# Mutating a minibinder against an 8-oxo-dGTP diphosphatase

The target is an 8-oxo-dGTP diphosphatase from Actinomycetes, a type of enzyme that breaks down an oxidized nucleotide before it can enter DNA.

Target sequence, possibly one domain of the protein: MIEVREKAEGVQVIVLNPRGEVLLQLRDDDPDIPYPGRRCLPGGHLEDSEDPATAAVRELREEMSLHLPLAALHHVVTAHRSYGLEHTFWTPLDLDARRVPLTEGQAVRFHTIGEIRSMKLGYEDNLVLEDFFAARGHG

Starting binder, 66 residues long: METLDELLEKYKDHSFSEPLKGVVEFLKKAKETGKMTEESRELGEQFSFVFKSINPELEELYKELF

Structure prediction before any mutation:
């Protein structure tokens, strides 16, 4: 009876640097996980009774040792995706992706909009990123 | 003479304006409540280059918070 629907409600964060690039995580090449070997936005699941913004801060801290105040995150959209409800936030931040100490996945790297358009991202992230850039202009 | 808030308001249409206002308010509260820790200063430094990318004077005023 225990359902494996732990991705029914999730969070993700668009980390956008001053050059207009987005931080993406390369997922492990493990066939037993969703979207193996694809790039996706950093994120994870909500814990019990956890508010989405708090979850987003926690996931960035746990996965990348990135410590952000809640006030630096701004909500983009909450949407039902094929796998469940997803809350998307964004923050402006420049960091050296090569020095990020990852606890999950293979690597993180900043990608341009042009690179992203040539990729098939995990978690349907291509759609939210297109909408994000369309709404904000691409300077 | 120009305050951080006044200069930041000139950039209210910049795409980073709202998140950066959030960071400023966070640091101001830490300073006002006497809770400016080394962790808070390190967090402040994390955003310095983002402020500089908009306007070097904005970064200078921002850094005075911590």
């Amino acid at each position: 009876m225990i359902e494996v629907r732990e991705k029914a409600e999730g969070v993700q964060v668009i980390v956008l640097n001053p050059r207009g690039e987005v931080l993406l995580q390369l997922r492990d090449d493990d066939p037993d996980i969703p979207y193996p070997g694809r790039r996706c936005l950093p994120g994870g699941h909500l814990e019990d009774s956890e508010d989405p913004a708090t979850a987003a801060v926690r996931e960035l801290r746990e996965e990348m040792s990135l410590h952000l105040p809640l006030a630096a995150l701004h909500h983009v959209v909450t949407a039902h995706r094929s796998y469940g409800l997803e809350h998307t936030f964004w923050t402006p931040l420049d960091l050296d992706a090569r020095r990020v100490p990852l606890t999950e996945g293979q690597a993180v790297r900043f990608h341009t909009i042009g690179e992203i358009r040539s990729m098939k991202l995990g978690y349907e992230d291509n759609l939210v990123l297109e909408d994000f850039f369309a709404a904000r202009g691409h300077g | 003479m120009e305050t951080l808030d006044e200069l930041l308001e000139k950039y209210k249409d910049h795409s980073f304006s709202e998140p950066l206002k959030g960071v400023v308010e966070f640091l101001k509260k830490a300073k006002e409540t006497g809770k400016m820790t080394e962790e808070s200063r390190e967090l402040g430094e994390q955003f310095s280059f983002v402020f500089k990318s908009i306007n070097p004077e904005l970064e200078e005023l921002y850094k005075e918070l911590f």

The site on the target includes a largely nonpolar patch formed by L16, P18, W90, P92 and L93. Beside it runs the stretch from H67 to H74, and R136 and H138 offer polar side chains nearby. The binder faces this surface mainly with its second and third helices.

Every structure and binding outcome here is a prediction, with no measurement behind it. A script chooses the mutations, and each mutant is made from the running best and compared with it.

1. The S15E variant looks like a better predicted binder than the starting design. In a binder loop, S15 only grazes target W90. Glutamate lies against target R136, forming a salt bridge and a backbone hydrogen bond, and also hydrogen bonds to target H138. A longer polar side chain probably reaches these partners more easily. S15E is carried forward.

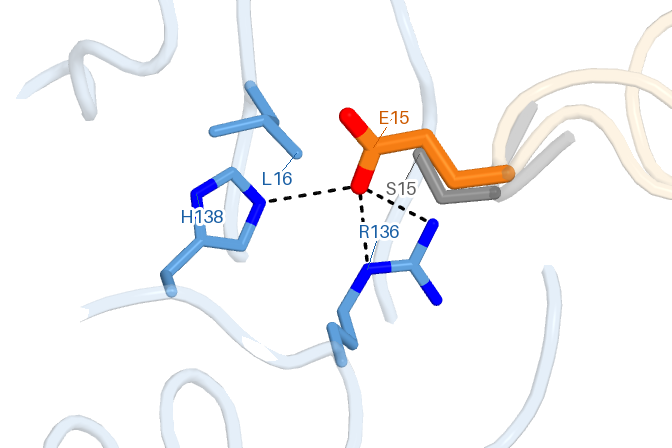
S15E near target L16, R136 and H138, with the old side chain gray, the new one orange and target residues blue. Here and below, any dashes link polar atoms that lie close in one sampled model; the text goes by what most predictions agree on, which may be fewer bonds.

2. The model says L43I strengthens the interface with the target. On the binder's third helix, leucine rests against target L68 and P69, while isoleucine meets H67 and P69. The two are equal in size, so the benefit plausibly comes from shape, as isoleucine branches closer to the backbone. L43I is kept.

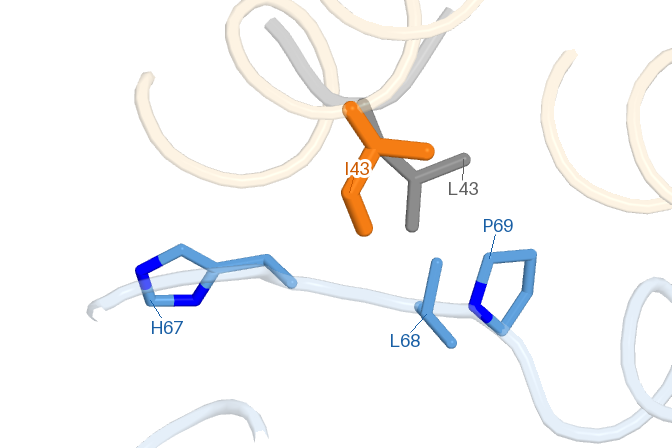
L43I beside target H67, L68 and P69.

3. The predicted binding call for G22A is a loss. The added methyl group on the binder's second helix turns a faint contact with target A71 into real packing, but binder F47 loses its contact with target A72. Glycine may let the helix sit closer to the target, and it stays.

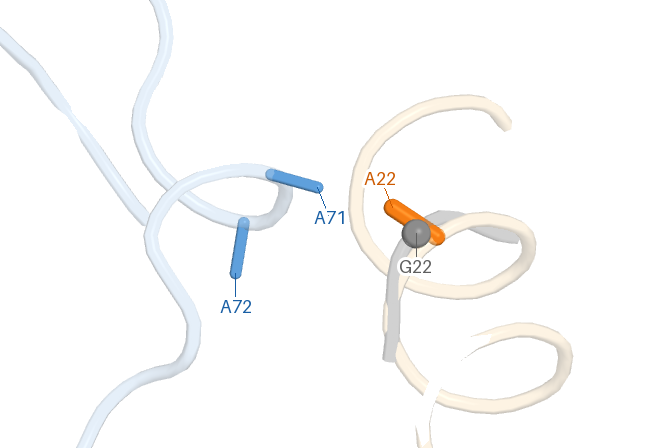
G22A beside target A71 and A72.

4. The E15Q and E42H variant looks neither better nor worse than the running best in predicted binding. In the binder loop, glutamine gives up a hydrogen bond to target H138 while hydrogen bonding to R136. On the third helix, histidine meets target H67, where E42 has no lasting contact. The effects could be small or could cancel, and neither mutation is kept.

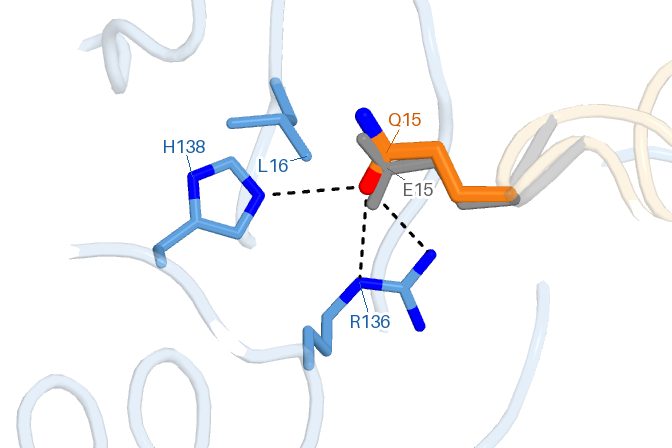
E15Q with target L16, R136 and H138.

5. The model says E42I with F49S strengthens the interface. Both sit on the binder's third helix. Isoleucine gives position 42 a nonpolar surface against the ring of target H67, while position 49 only brushes target D94 with either side chain. The new packing is a plausible cause, but this mutant cannot divide the credit. Both mutations join the running best.

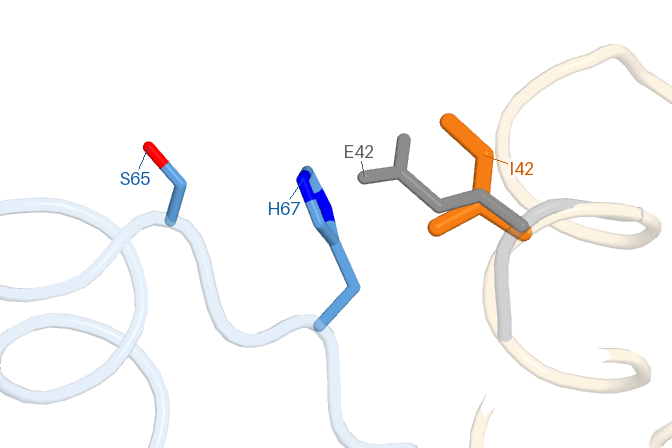
E42I near target S65 and H67.

6. The computed binding call for F16Y is a large loss. F16, on the binder's second helix, nestles among target L16, N17, P18, W90 and P92. Tyrosine hydrogen bonds to the N17 backbone but stops packing against L16 and N17. Its hydroxyl probably shifts the ring out of a snug fit, and a new salt bridge from binder E39 to target R61 does not compensate. F16 stays.

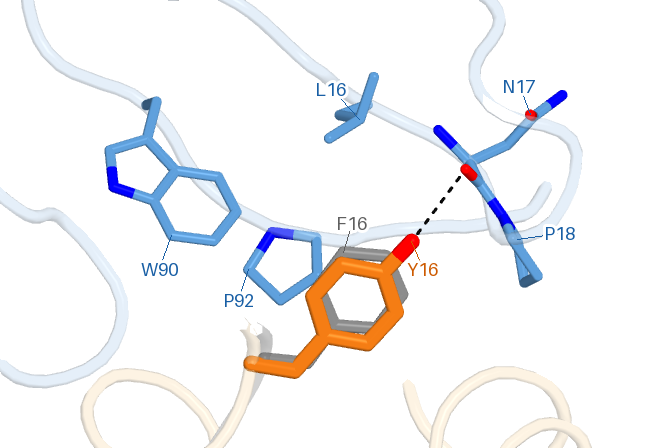
F16Y among target L16, N17, P18, W90 and P92.

7. The P19Q variant is predicted to bind about as well as the running best. Proline and glutamine, on the binder's second helix, both lie against target A72, H74, W90 and P92. That suggests covering this surface matters more than having the proline ring. The running best keeps P19.

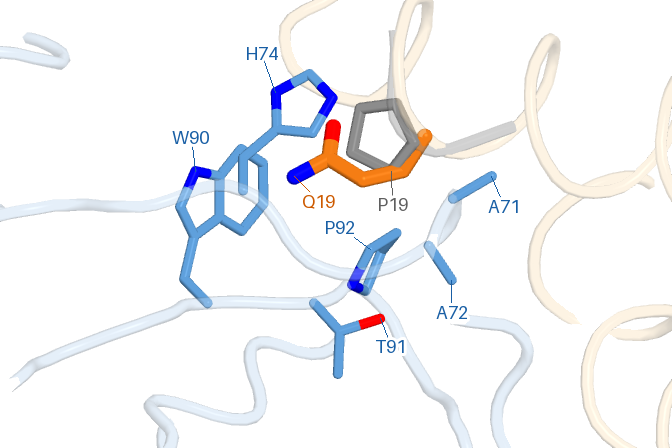
P19Q with target A72, H74, W90 and P92.

8. The model says E15S with F16Y greatly weakens the interface. Serine in the binder loop still hydrogen bonds to target R136, but the salt bridge and the bond to target H138 are gone. Tyrosine again loses touch with target L16. Since F16Y alone does severe damage, the serine's share is unclear. Both are dropped.

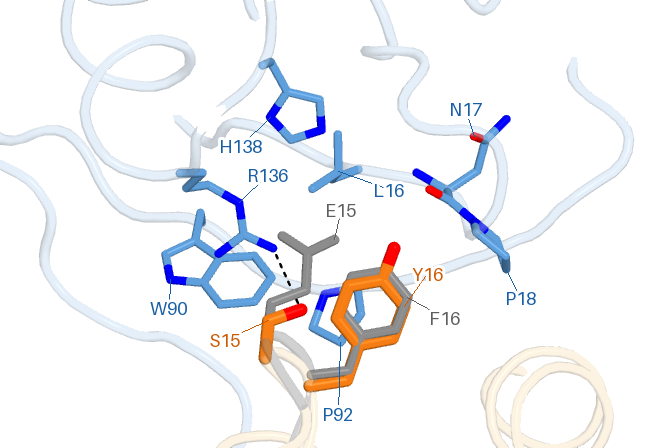
F16Y and E15S with target L16, N17, W90, R136 and H138.

9. For F16Q with I42Y, the predicted call is a large loss. Glutamine retains target W90 and P92 but lets go of L16, N17 and P18. On the third helix, tyrosine meets target H67 as isoleucine does, though binder E39 no longer packs there. The missing phenyl ring at 16 is a likely cause, but it is not tested alone here. Neither mutation is kept.

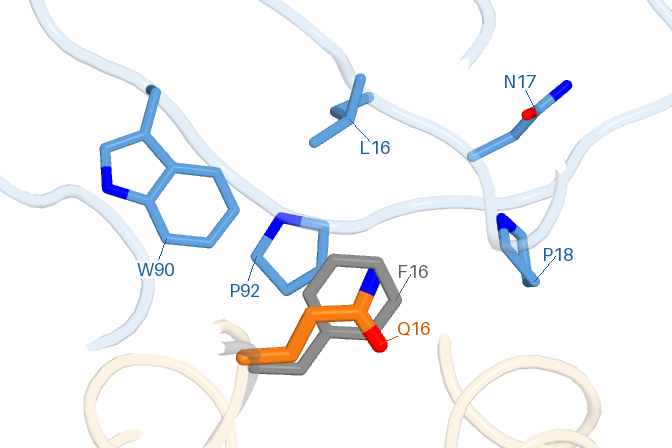
F16Q among target L16, N17, P18, W90 and P92.

10. The E18D and V23L variant looks like a worse predicted binder than the running best. Both are on the binder's second helix. Aspartate settles against target H74, which glutamate only skims, and leucine trades a light touch on target A72 for one on A71. Binder E39 stops packing against target H67, but these small shifts do not clearly explain the result. The pair is discarded.

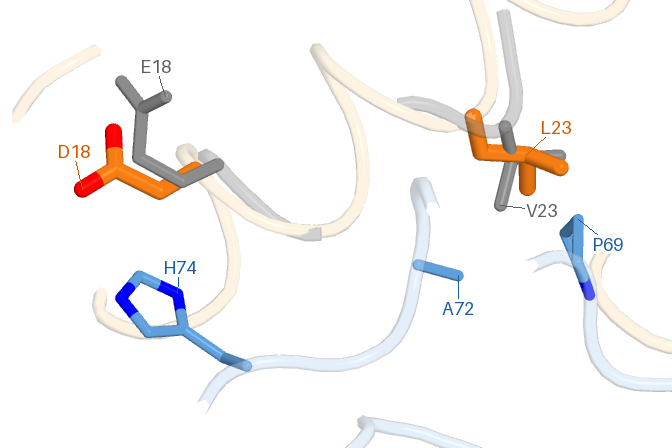
V23L and E18D near target P69, A72 and H74.

11. The model says V23A with I43E weakens the interface severely. In the running best, binder V23 lightly touches target P69 and A72, and binder I43 sits against H67 and P69. The mutant cannot be placed reliably on the target, so its contacts are unknown. Burying a charge at 43 could be costly, as could shrinking residue 23. Neither change goes forward.

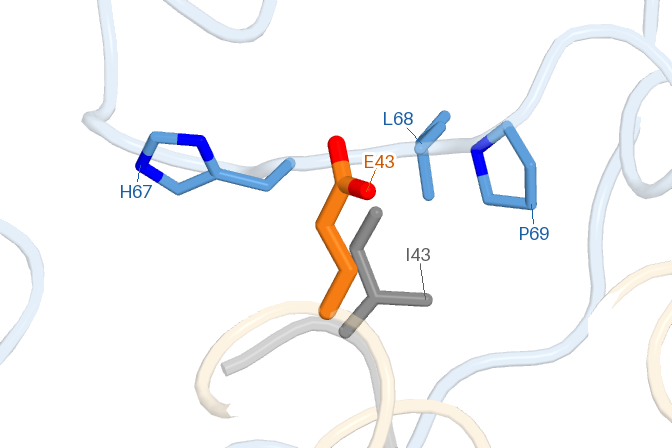
I43E near target H67, L68 and P69, with the mutant overlaid on the earlier design's pose.

12. The computed call for E15M with E39S is a large loss. Methionine in the binder loop lies against target L16, W90 and R136, but makes none of glutamate's polar bonds. On the third helix, serine gives up the hydrogen bond and packing that E39 has with target H67. Extra nonpolar contact apparently cannot cover these combined losses, and both glutamates stay.

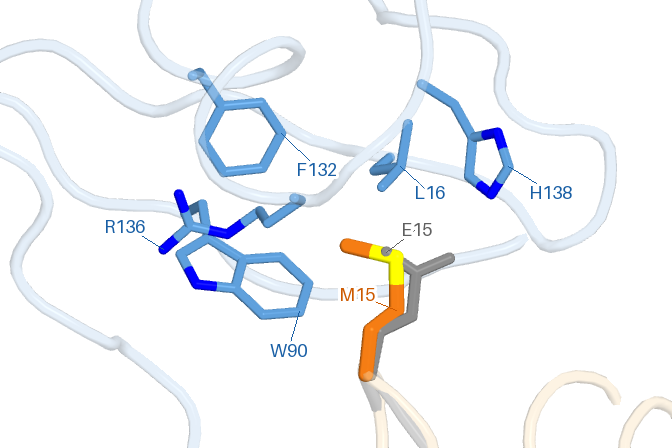
E15M with target L16, W90, F132, R136 and H138.

13. The F16Q and E18K variant looks like a far worse binder in the prediction. Glutamine again holds only target W90 and P92, while lysine makes closer contact with target H74 than glutamate does. Binder L20 and V23 gain packing on target P92 and A72, respectively. These scattered gains seem a poor substitute for the phenyl ring, though the charge reversal may also hurt. Both are dropped.

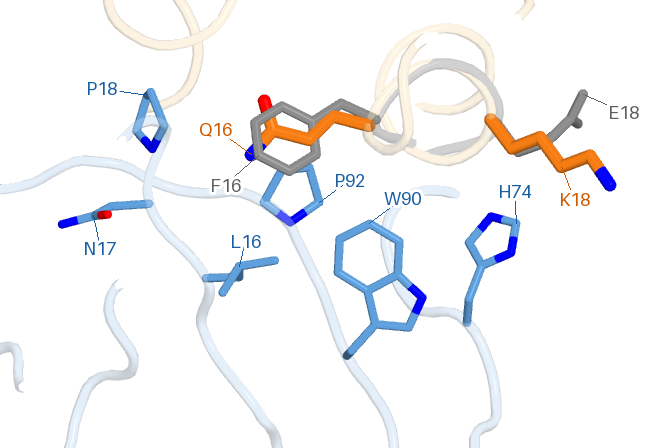
F16Q and E18K with target L16, P18, H74, W90 and P92.

14. The model says E15Q leaves the interface about as strong as before. Glutamine loses the salt bridge to target R136 and the bond to H138, yet still hydrogen bonds to R136 and rests against it. Binder position 15 therefore seems to need reach and hydrogen bonding more than a negative charge. E15 remains in the running best.

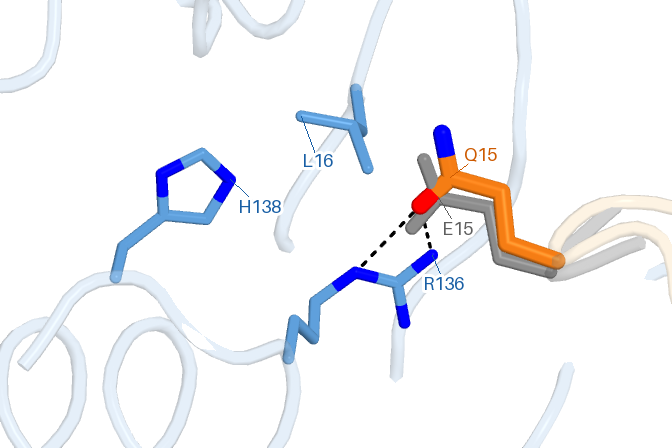
E15Q beside target L16, R136 and H138.

15. The predicted binding call for V23I with E45D is a loss. Isoleucine packs more fully than valine against target P69 and A72, while third-helix position 45 has no stable target contact either way. However, binder P19 loses target A72, and binder E39 loses its hold on target H67. Added bulk at 23 may displace them, or aspartate may unsettle its helix. Neither is kept.

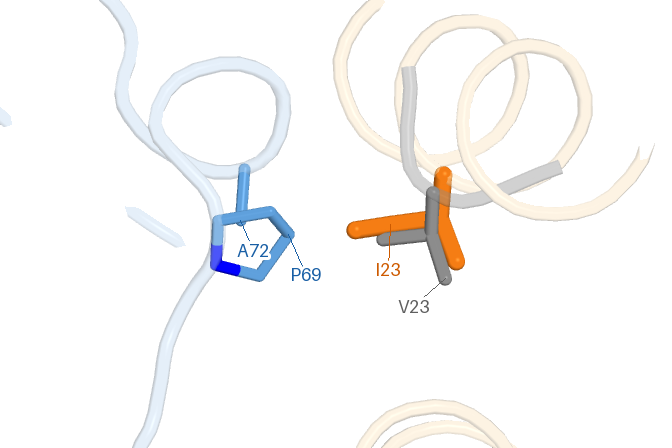
V23I beside target P69 and A72.

16. The F16D variant looks like a worse predicted binder than the running best. Aspartate keeps target W90 and P92, loses L16, N17 and P18, and forms a salt bridge with R136. Binder E15 loses its backbone bond to that arginine, and binder L20 gains contact with target P92. The salt bridge may explain why this setback is milder than F16Y, but F16 stays.

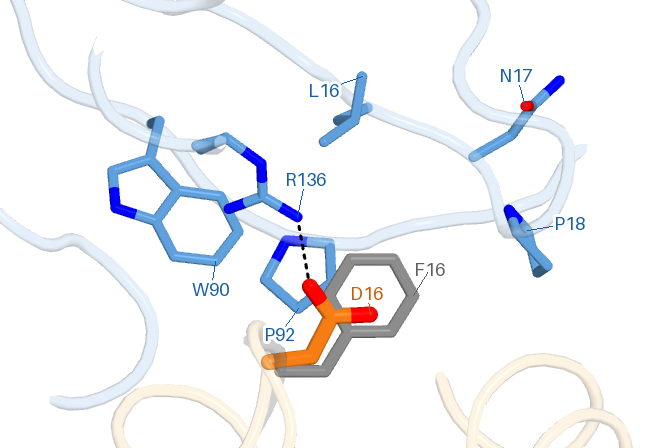
F16D among target L16, N17, P18, W90, P92 and R136.

17. The model says S49F makes no real difference to the interface. This restores the binder's starting residue, which, like serine, only grazes target D94. The result points to E42I as the source of the gain in mutant 5. S49 is retained.

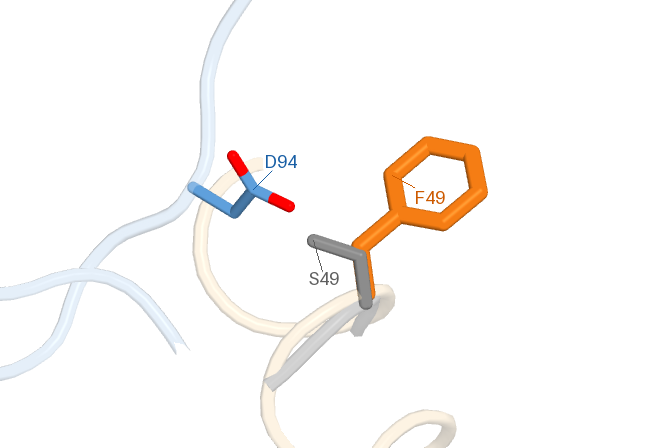
S49F beside target D94.

18. The computed call for E15R with F47V is a large loss. Arginine in the binder loop touches target L16 and loses the bonds to target H138 and R136, whose positive charge may repel it. On the third helix, F47 spans target L68, A72 and L93, whereas valine scarcely reaches L93. Binder I43 picks up L68, apparently to little effect. Either mutation could be responsible, and both are dropped.

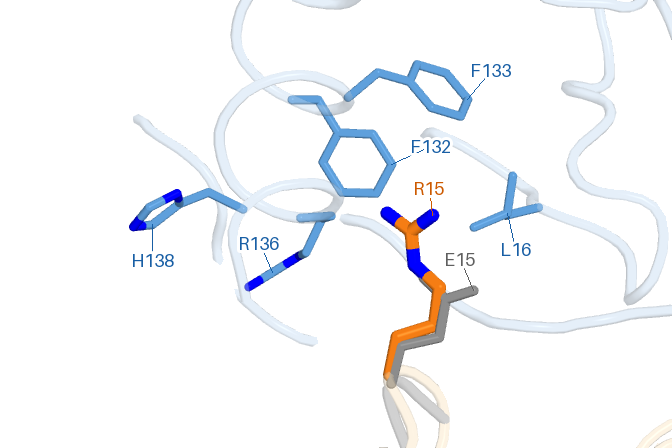
E15R with target L16, F132, F133, R136 and H138.

The best design overall is mutant 5, which carries S15E, E42I, L43I and F49S. It is predicted to bind far better than the start, and its interface is modelled with confidence.

Final sequence: METLDELLEKYKDHEFSEPLKGVVEFLKKAKETGKMTEESRIIGEQFSSVFKSINPELEELYKELF

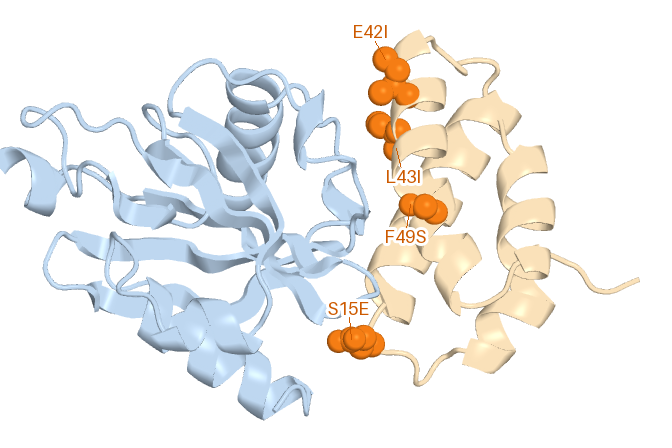
The final complex, with the target pale blue, the binder pale orange and side chains that differ from the start as orange spheres.

Against this target, the predictions favor a closely fitted nonpolar center. The clearest preference is phenylalanine at binder position 16, set among target L16, P18, W90 and P92. Binder P19, F26, F47, V50 and S53 extend that surface, with glutamine tolerated at 19. Isoleucines at 42 and 43 suit the target's H67 to P69 loop, where binder E39 and Q46 add hydrogen bonds. At binder position 15, glutamate or glutamine serves to engage target R136, while position 49 accepts serine or phenylalanine.

The predictions argue against polar replacements for binder F16, even tyrosine, and against enlarging G22. Paired mutations also suggest caution about changing V23, shortening E39 or F47, putting a charge at 43, or using methionine or arginine at 15. A new contact is best judged alongside what the rest of the binder gives up to make it.